# Side-chain swaps in a minibinder against Cmr5

The starting design was a 71-residue minibinder that laid its first and third helices against a mostly helical surface of Cmr5, a CRISPR type III-B/RAMP module-associated protein from Cyanobacteriota. All structures and outcomes here were computed, and none was measured.

Target sequence: MNWQPYNLDQEAQRLVLAFRNKEGVIGQSHKMRVTVAYGLERFWGEHLRLLGKNDAKEREKGKYWQSVWKEFVRIMKRTGVELPSDEISDRNTEQIEEVAKKLWSLSLDDQKICLSVLTQFCDSLVWWTQRYKKAGDREEEV

Starting binder sequence: MSEIERRKAIILEAAADYVGLYGDNKKAMRLFYKLYEKLKDADDDDEKFDIADEFFDAMDDDLDDEDEDDQ

Co-folded model of the target and the binder:
Amino acid sequence: MNWQPYNLDQEAQRLVLAFRNKEGVIGQSHKMRVTVAYGLERFWGEHLRLLGKNDAKEREKGKYWQSVWKEFVRIMKRTGVELPSDEISDRNTEQIEEVAKKLWSLSLDDQKICLSVLTQFCDSLVWWTQRYKKAGDREEEV
Amino acid sequence: MSEIERRKAIILEAAADYVGLYGDNKKAMRLFYKLYEKLKDADDDDEKFDIADEFFDAMDDDLDDEDEDDQ
């Protein structure tokens, strides 16, 4: 049986593998799983907060959040929901407000679909994080 | 169950999953206990989120070998 290109699990695995070697970064998947319960705007905004930090380790966490958001946008586009994916500065209040307006303007049904998909995506991110973080340096391909 | 209690449960479940990676690590267990105690008194979503954020960042930074750009 061939899987279609929208496999959340495969996309989550790819993201975790891409960031697994950056110390302290993929554990953020657990915070993502919590953050989705607080809504799309807070989830989207976390990368801005982290990328604006002076600490390089915090910025690497921000890059992980940003990559997760961008992939989520690609996934949702294939379901017919358009989400903002523009890179913006945390100092540009007008751009931040524009993205927030786009997120607030989603219908309740679209917000529910987005949160459902993002929850499943974050569940997958956590699963792969636990697999690769606990294994340390071992190469376990299953 | 209220939405407030549901969000606390989500935080505690995610935290337990993360702590479980470290087995009986005392530092991780102390972080979890601190999270649990702070959440008992948290009344709004921003407070709960800040408490959770502190916990997850401590787990990421304090338990993963502080490689800190080891120069």

On binder helix 1, I10 and I11 rested on target V34, while Y18 and L21 lay near target K133. Helix 3 set F49 against target Y38 and F56 against target V34, and its aspartates faced a mixture of basic and acidic target residues. Each round was built on, and compared with, the reference: the best design up to that point.

## Round 1: Y22→Q and D67→H

In the Y22→Q and D67→H variant, predicted binding was weaker than in the reference. Binder Y22 had only grazed target K133, and D67 had no steady partner. The variant could not be placed reliably, and the contacts did not explain the loss.

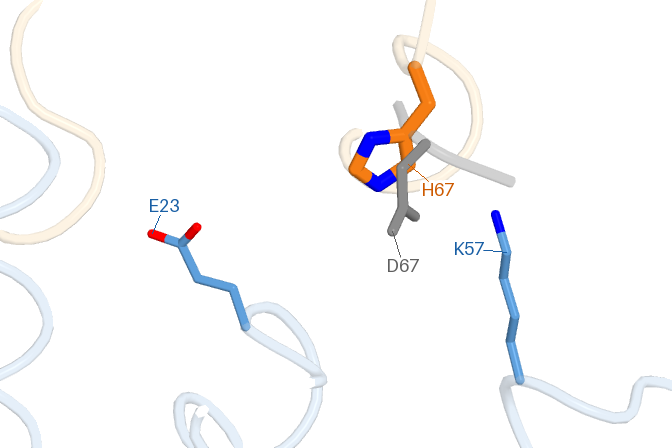
D67→H near target E23 and K57, with the old side chain gray, the new one orange and target residues blue. Dashes in these pictures mark polar contacts in a single prediction; the text goes by what most predictions agree on, which may be fewer bonds.

## Round 2: D60→Y

With D60→Y, modelled binding got worse. Binder D60 had lain against target G24 and G27 and hydrogen-bonded to Q28. The tyrosine's position was uncertain, but its ring may have been too bulky so near the target backbone.

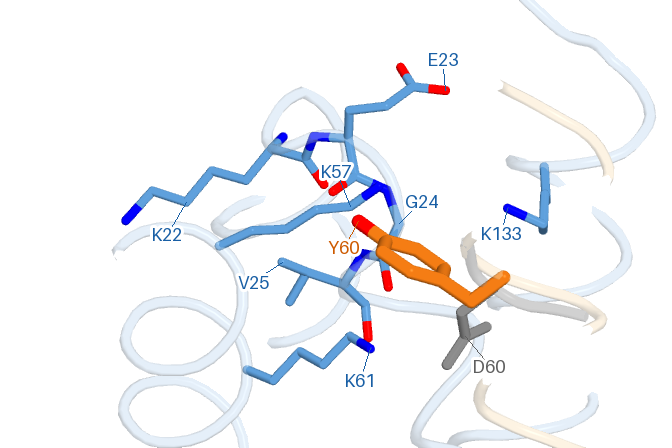
D60→Y overlaid on the earlier pose, near target E23, G24 and K61.

## Round 3: Y18→A

The predicted outcome for Y18→A was a loss against the reference. The binder's ring had covered target G27, H30 and K133. No dependable pose emerged, but a methyl group could probably cover little of that surface.

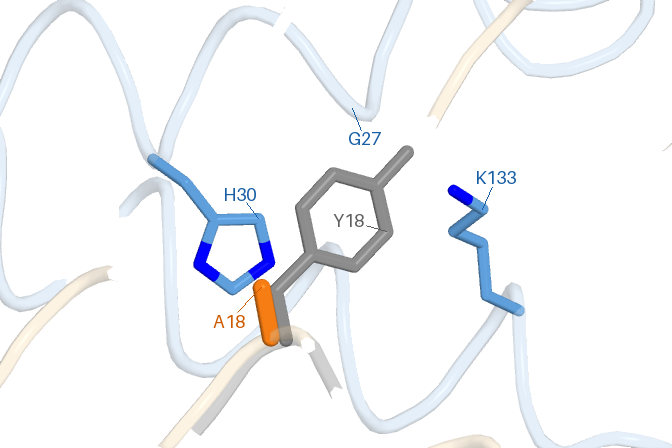
Y18→A beside target G27, H30 and K133.

## Round 4: D64→N

The D64→N variant showed reduced computed binding. Binder D64 had formed a salt bridge with target K133 while sitting near the like-charged E23. Losing that bridge may have mattered in this design, although the new contacts were unresolved.

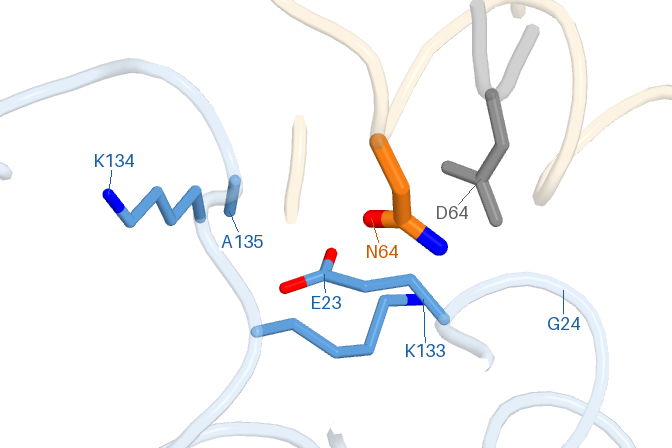
D64→N near target E23, G24 and K133.

## Round 5: F56→Q and D64→H

Predicted binding strength with F56→Q and D64→H was far below the reference, with no trustworthy pose. Binder F56 had nestled against target H30, K31 and V34, and D64 had paired with K133. Losing the nonpolar ring, the charge or both could have been responsible.

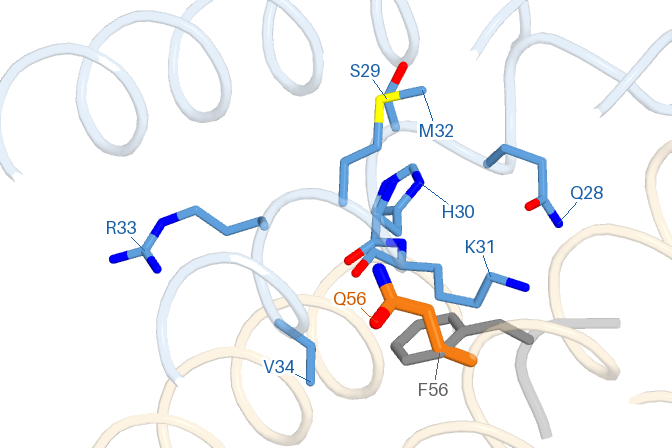
F56→Q overlaid on the earlier pose, near target H30, K31 and V34.

## Round 6: F49→M

In the F49→M variant, the modelled association was weaker than in the reference. Binder F49 had sat against target T35, Y38 and R42. The new arrangement was uncertain, but a flexible methionine plausibly matched this surface less well than a flat ring.

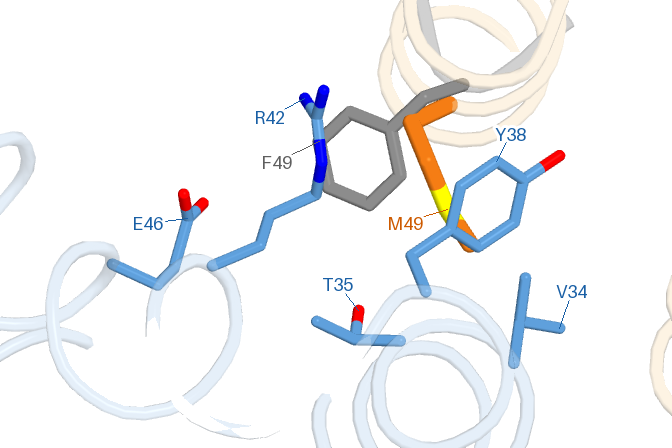
F49→M overlaid on the earlier pose, near target T35, Y38 and R42.

## Round 7: Y18→W and D46→H

With Y18→W and D46→H, predicted binding worsened. The first swap enlarged the binder ring facing target G27, H30 and K133, and the second removed the carboxylate paired with target R42. Their effects could not be separated, and the variant's placement was unclear.

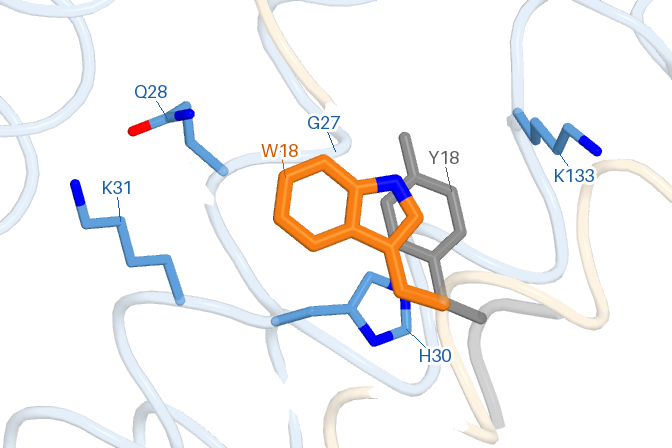
Y18→W near target G27, H30 and K133.

## Round 8: R7→Y

The computed outcome for R7→Y was a large loss. Binder R7 had hydrogen-bonded to the backbone of target A37 while leaning on Y38. Tyrosine probably could not reproduce the reach and hydrogen bonding of arginine, though no reliable pose confirmed this.

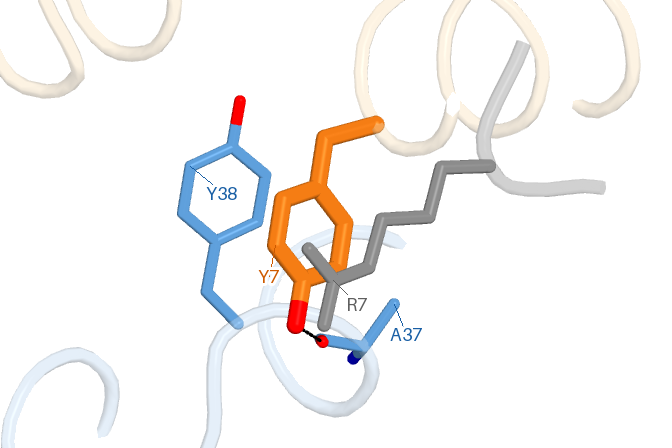
R7→Y beside target A37 and Y38.

## Round 9: D17→I

The D17→I variant showed sharply reduced predicted binding and no well-defined pose. Binder D17 had hydrogen-bonded to target Q130 through its backbone, which isoleucine also has, so that contact did not explain the drop.

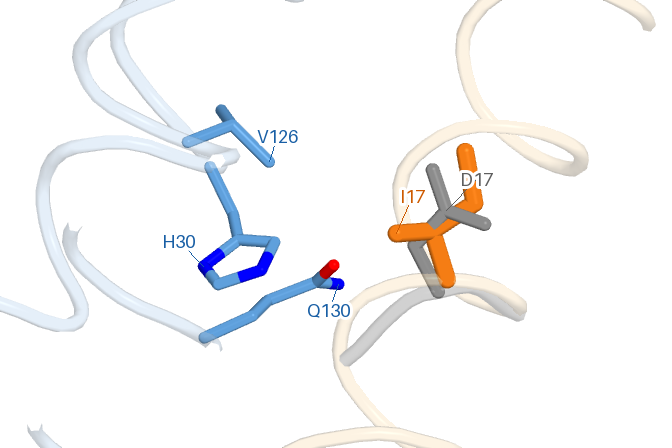
D17→I overlaid on the earlier pose, near target H30, V126 and Q130.

## Round 10: D17→Y and D57→N

Expected binding strength with D17→Y and D57→N was far lower than for the reference. Binder D17 had made the backbone bond to target Q130, while D57 had hydrogen-bonded to Q28 and formed salt bridges with K31 and K61. Asparagine cannot form such bridges, but the new contacts were unknown and either swap could have contributed. The starting design remained the reference.

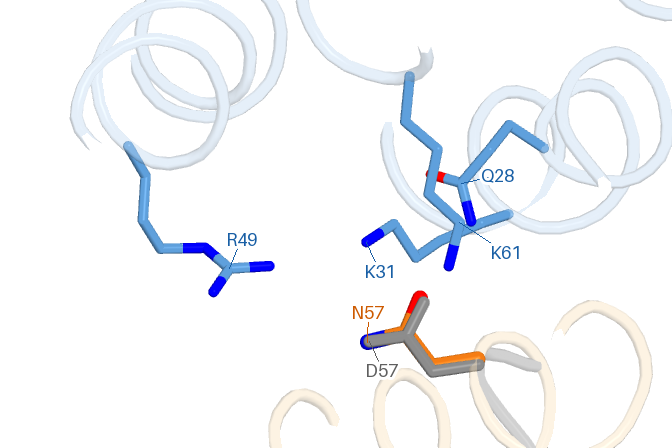
D57→N overlaid on the earlier pose, near target Q28, K31 and K61.

## Round 11: D53→S

In the D53→S variant, predicted binding was far stronger, and it became the reference. Binder D53 had formed salt bridges with target K31 and R49 but also sat close to E46, whereas serine only brushed K31. Relief from repulsion by E46, or from the cost of stripping water off a carboxylate, may have outweighed the lost bridges.

Elsewhere, binder R7 gained packing against target A37, and D60 against K61. The salt bridges from binder D57 to target K61 and from binder D61 to target K57 disappeared.

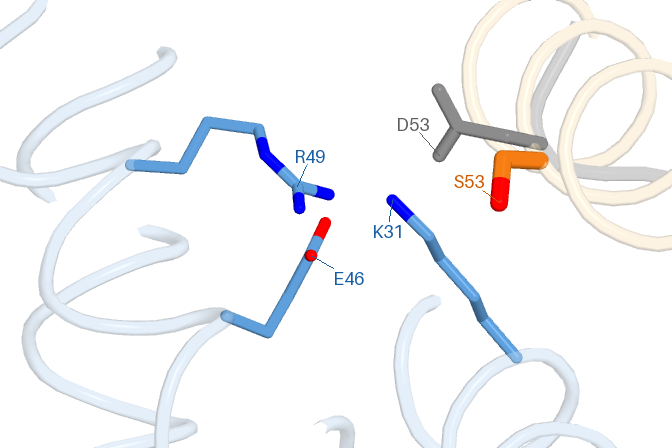
D53→S among target K31, E46 and R49.

## Round 12: F49→W

With F49→W, modelled binding stayed about where it was, and the swap was not kept. Tryptophan retained the contacts with target T35, Y38 and R42, reached K31 and E46, and hydrogen-bonded to T35. Binder D60 traded its packing against target K61 for a bond to the Q28 backbone. The wider footprint brought no clear benefit.

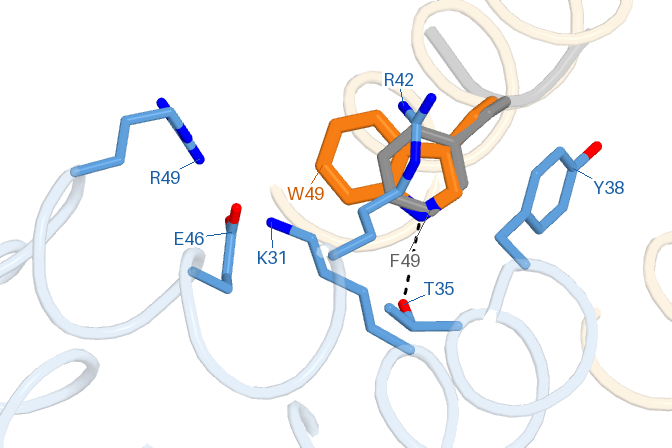
F49→W near target K31, T35, Y38, R42 and E46.

## Round 13: F49→I

The predicted outcome for F49→I was a large loss against the reference. Isoleucine kept target Y38 and R42 but touched V34 in place of T35. Binder R7 lost its packing against target A37, and binder D65 came up against the like-charged target E23. Together with the methionine result, this suggested that the site favored an aromatic ring.

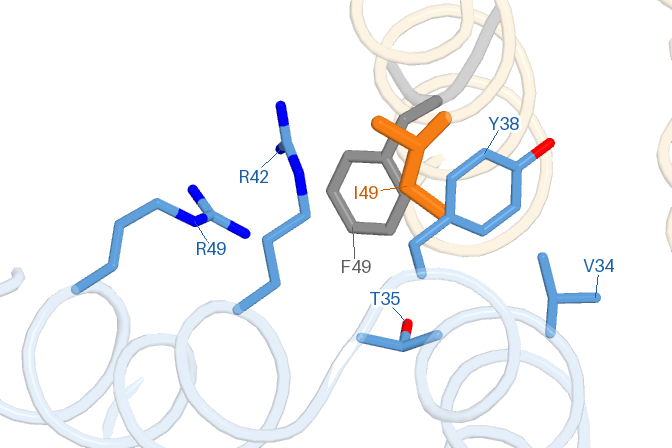
F49→I near target V34, T35, Y38 and R42.

## Round 14: K48→Q and F49→Y

The K48→Q and F49→Y variant showed improved predicted binding, and both swaps were carried forward. Binder K48 had scarcely reached target Y38, whereas glutamine rested on it and formed a hydrogen bond. Binder Y49 preserved the ring contacts with target T35, Y38 and R42 and added a hydrogen bond to T35. Neither swap was tested alone, so the gain belonged to the pair.

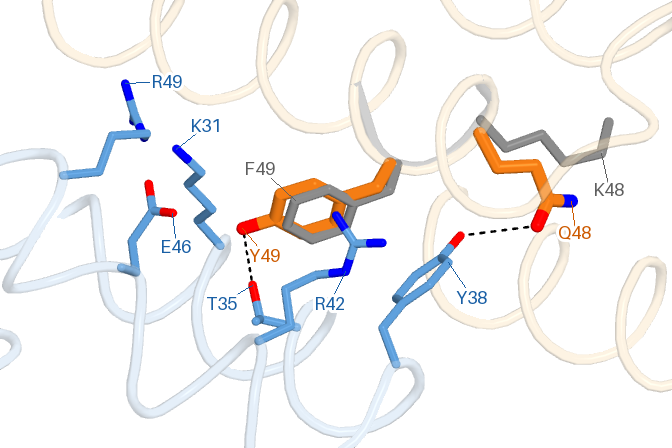
K48→Q and F49→Y near target T35, Y38 and R42.

## Round 15: D64→T

Computed binding strength for D64→T was roughly level with the reference, which was retained. There, binder D64 hydrogen-bonded to the backbone of target G24, while threonine merely skimmed E23. That bond apparently contributed little.

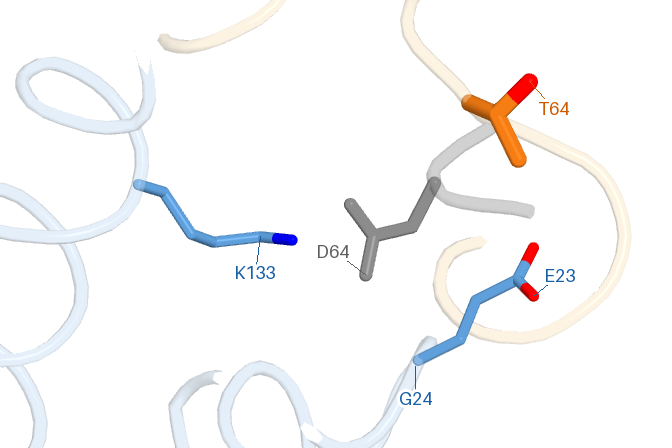
D64→T beside target E23, G24 and K133.

## Round 16: A14→V

In the A14→V variant, the modelled association was stronger, and the swap joined the reference. Binder A14 had made only glancing contact with target H30 and V34. Valine pressed against both and against R33, probably filling a small gap with nonpolar surface. Binder D64 also settled against target G24.

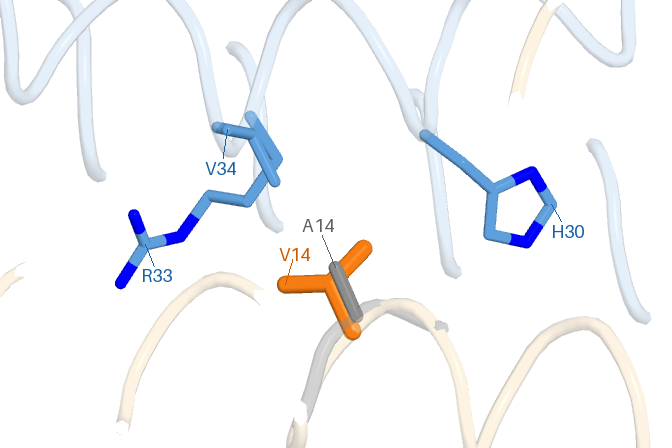
A14→V beside target H30, R33 and V34.

## Round 17: D64→L

With D64→L, predicted binding hardly moved, and aspartate was retained. Binder D64 had lain against target G24 and formed a salt bridge with K133, whereas leucine rested on E23. As with threonine, the charge appeared dispensable here, unlike in the starting design.

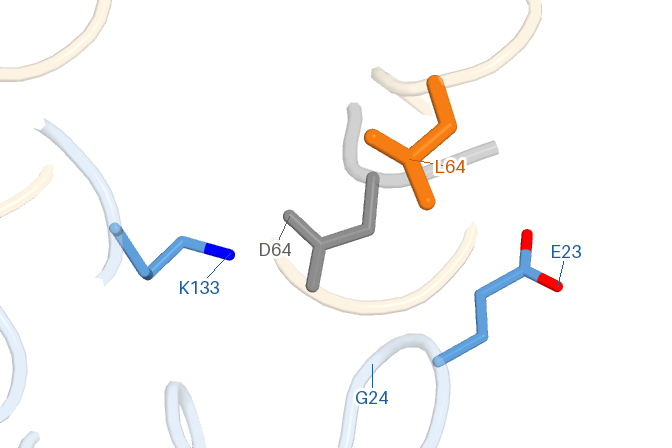
D64→L beside target E23, G24 and K133.

## The design with A14→V, K48→Q, F49→Y and D53→S

The best design overall carried these four swaps. It was predicted to bind far better than the start, through a confidently modelled interface.

Final binder sequence: MSEIERRKAIILEVAADYVGLYGDNKKAMRLFYKLYEKLKDADDDDEQYDIASEFFDAMDDDLDDEDEDDQ

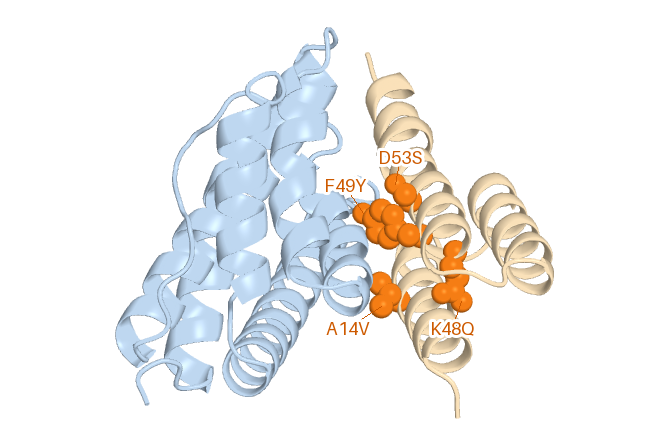
The final complex, with the target pale blue, the binder pale orange and the changed side chains as orange spheres.

The predictions favored nonpolar cover over target H30 and V34, supplied by binder I10, I11, V14, Y18 and F56, with L21 extending the contact to target Q130, K133 and K134. Around target Y38 they favored arginine at binder position 7 and an aromatic ring at 49, best as tyrosine paired with glutamine at 48. At 53, facing target K31, E46 and R49, small neutral serine did far better than aspartate. Binder D46, D57 and D60 kept polar contacts with target R42, K31 and Q28, although only D60 was swapped alone.

The predictions argued against methionine or isoleucine at binder position 49, alanine at 18, tyrosine at 7 or 60, and isoleucine at 17. Position 64 tolerated uncharged side chains in the improved designs but gained nothing from them.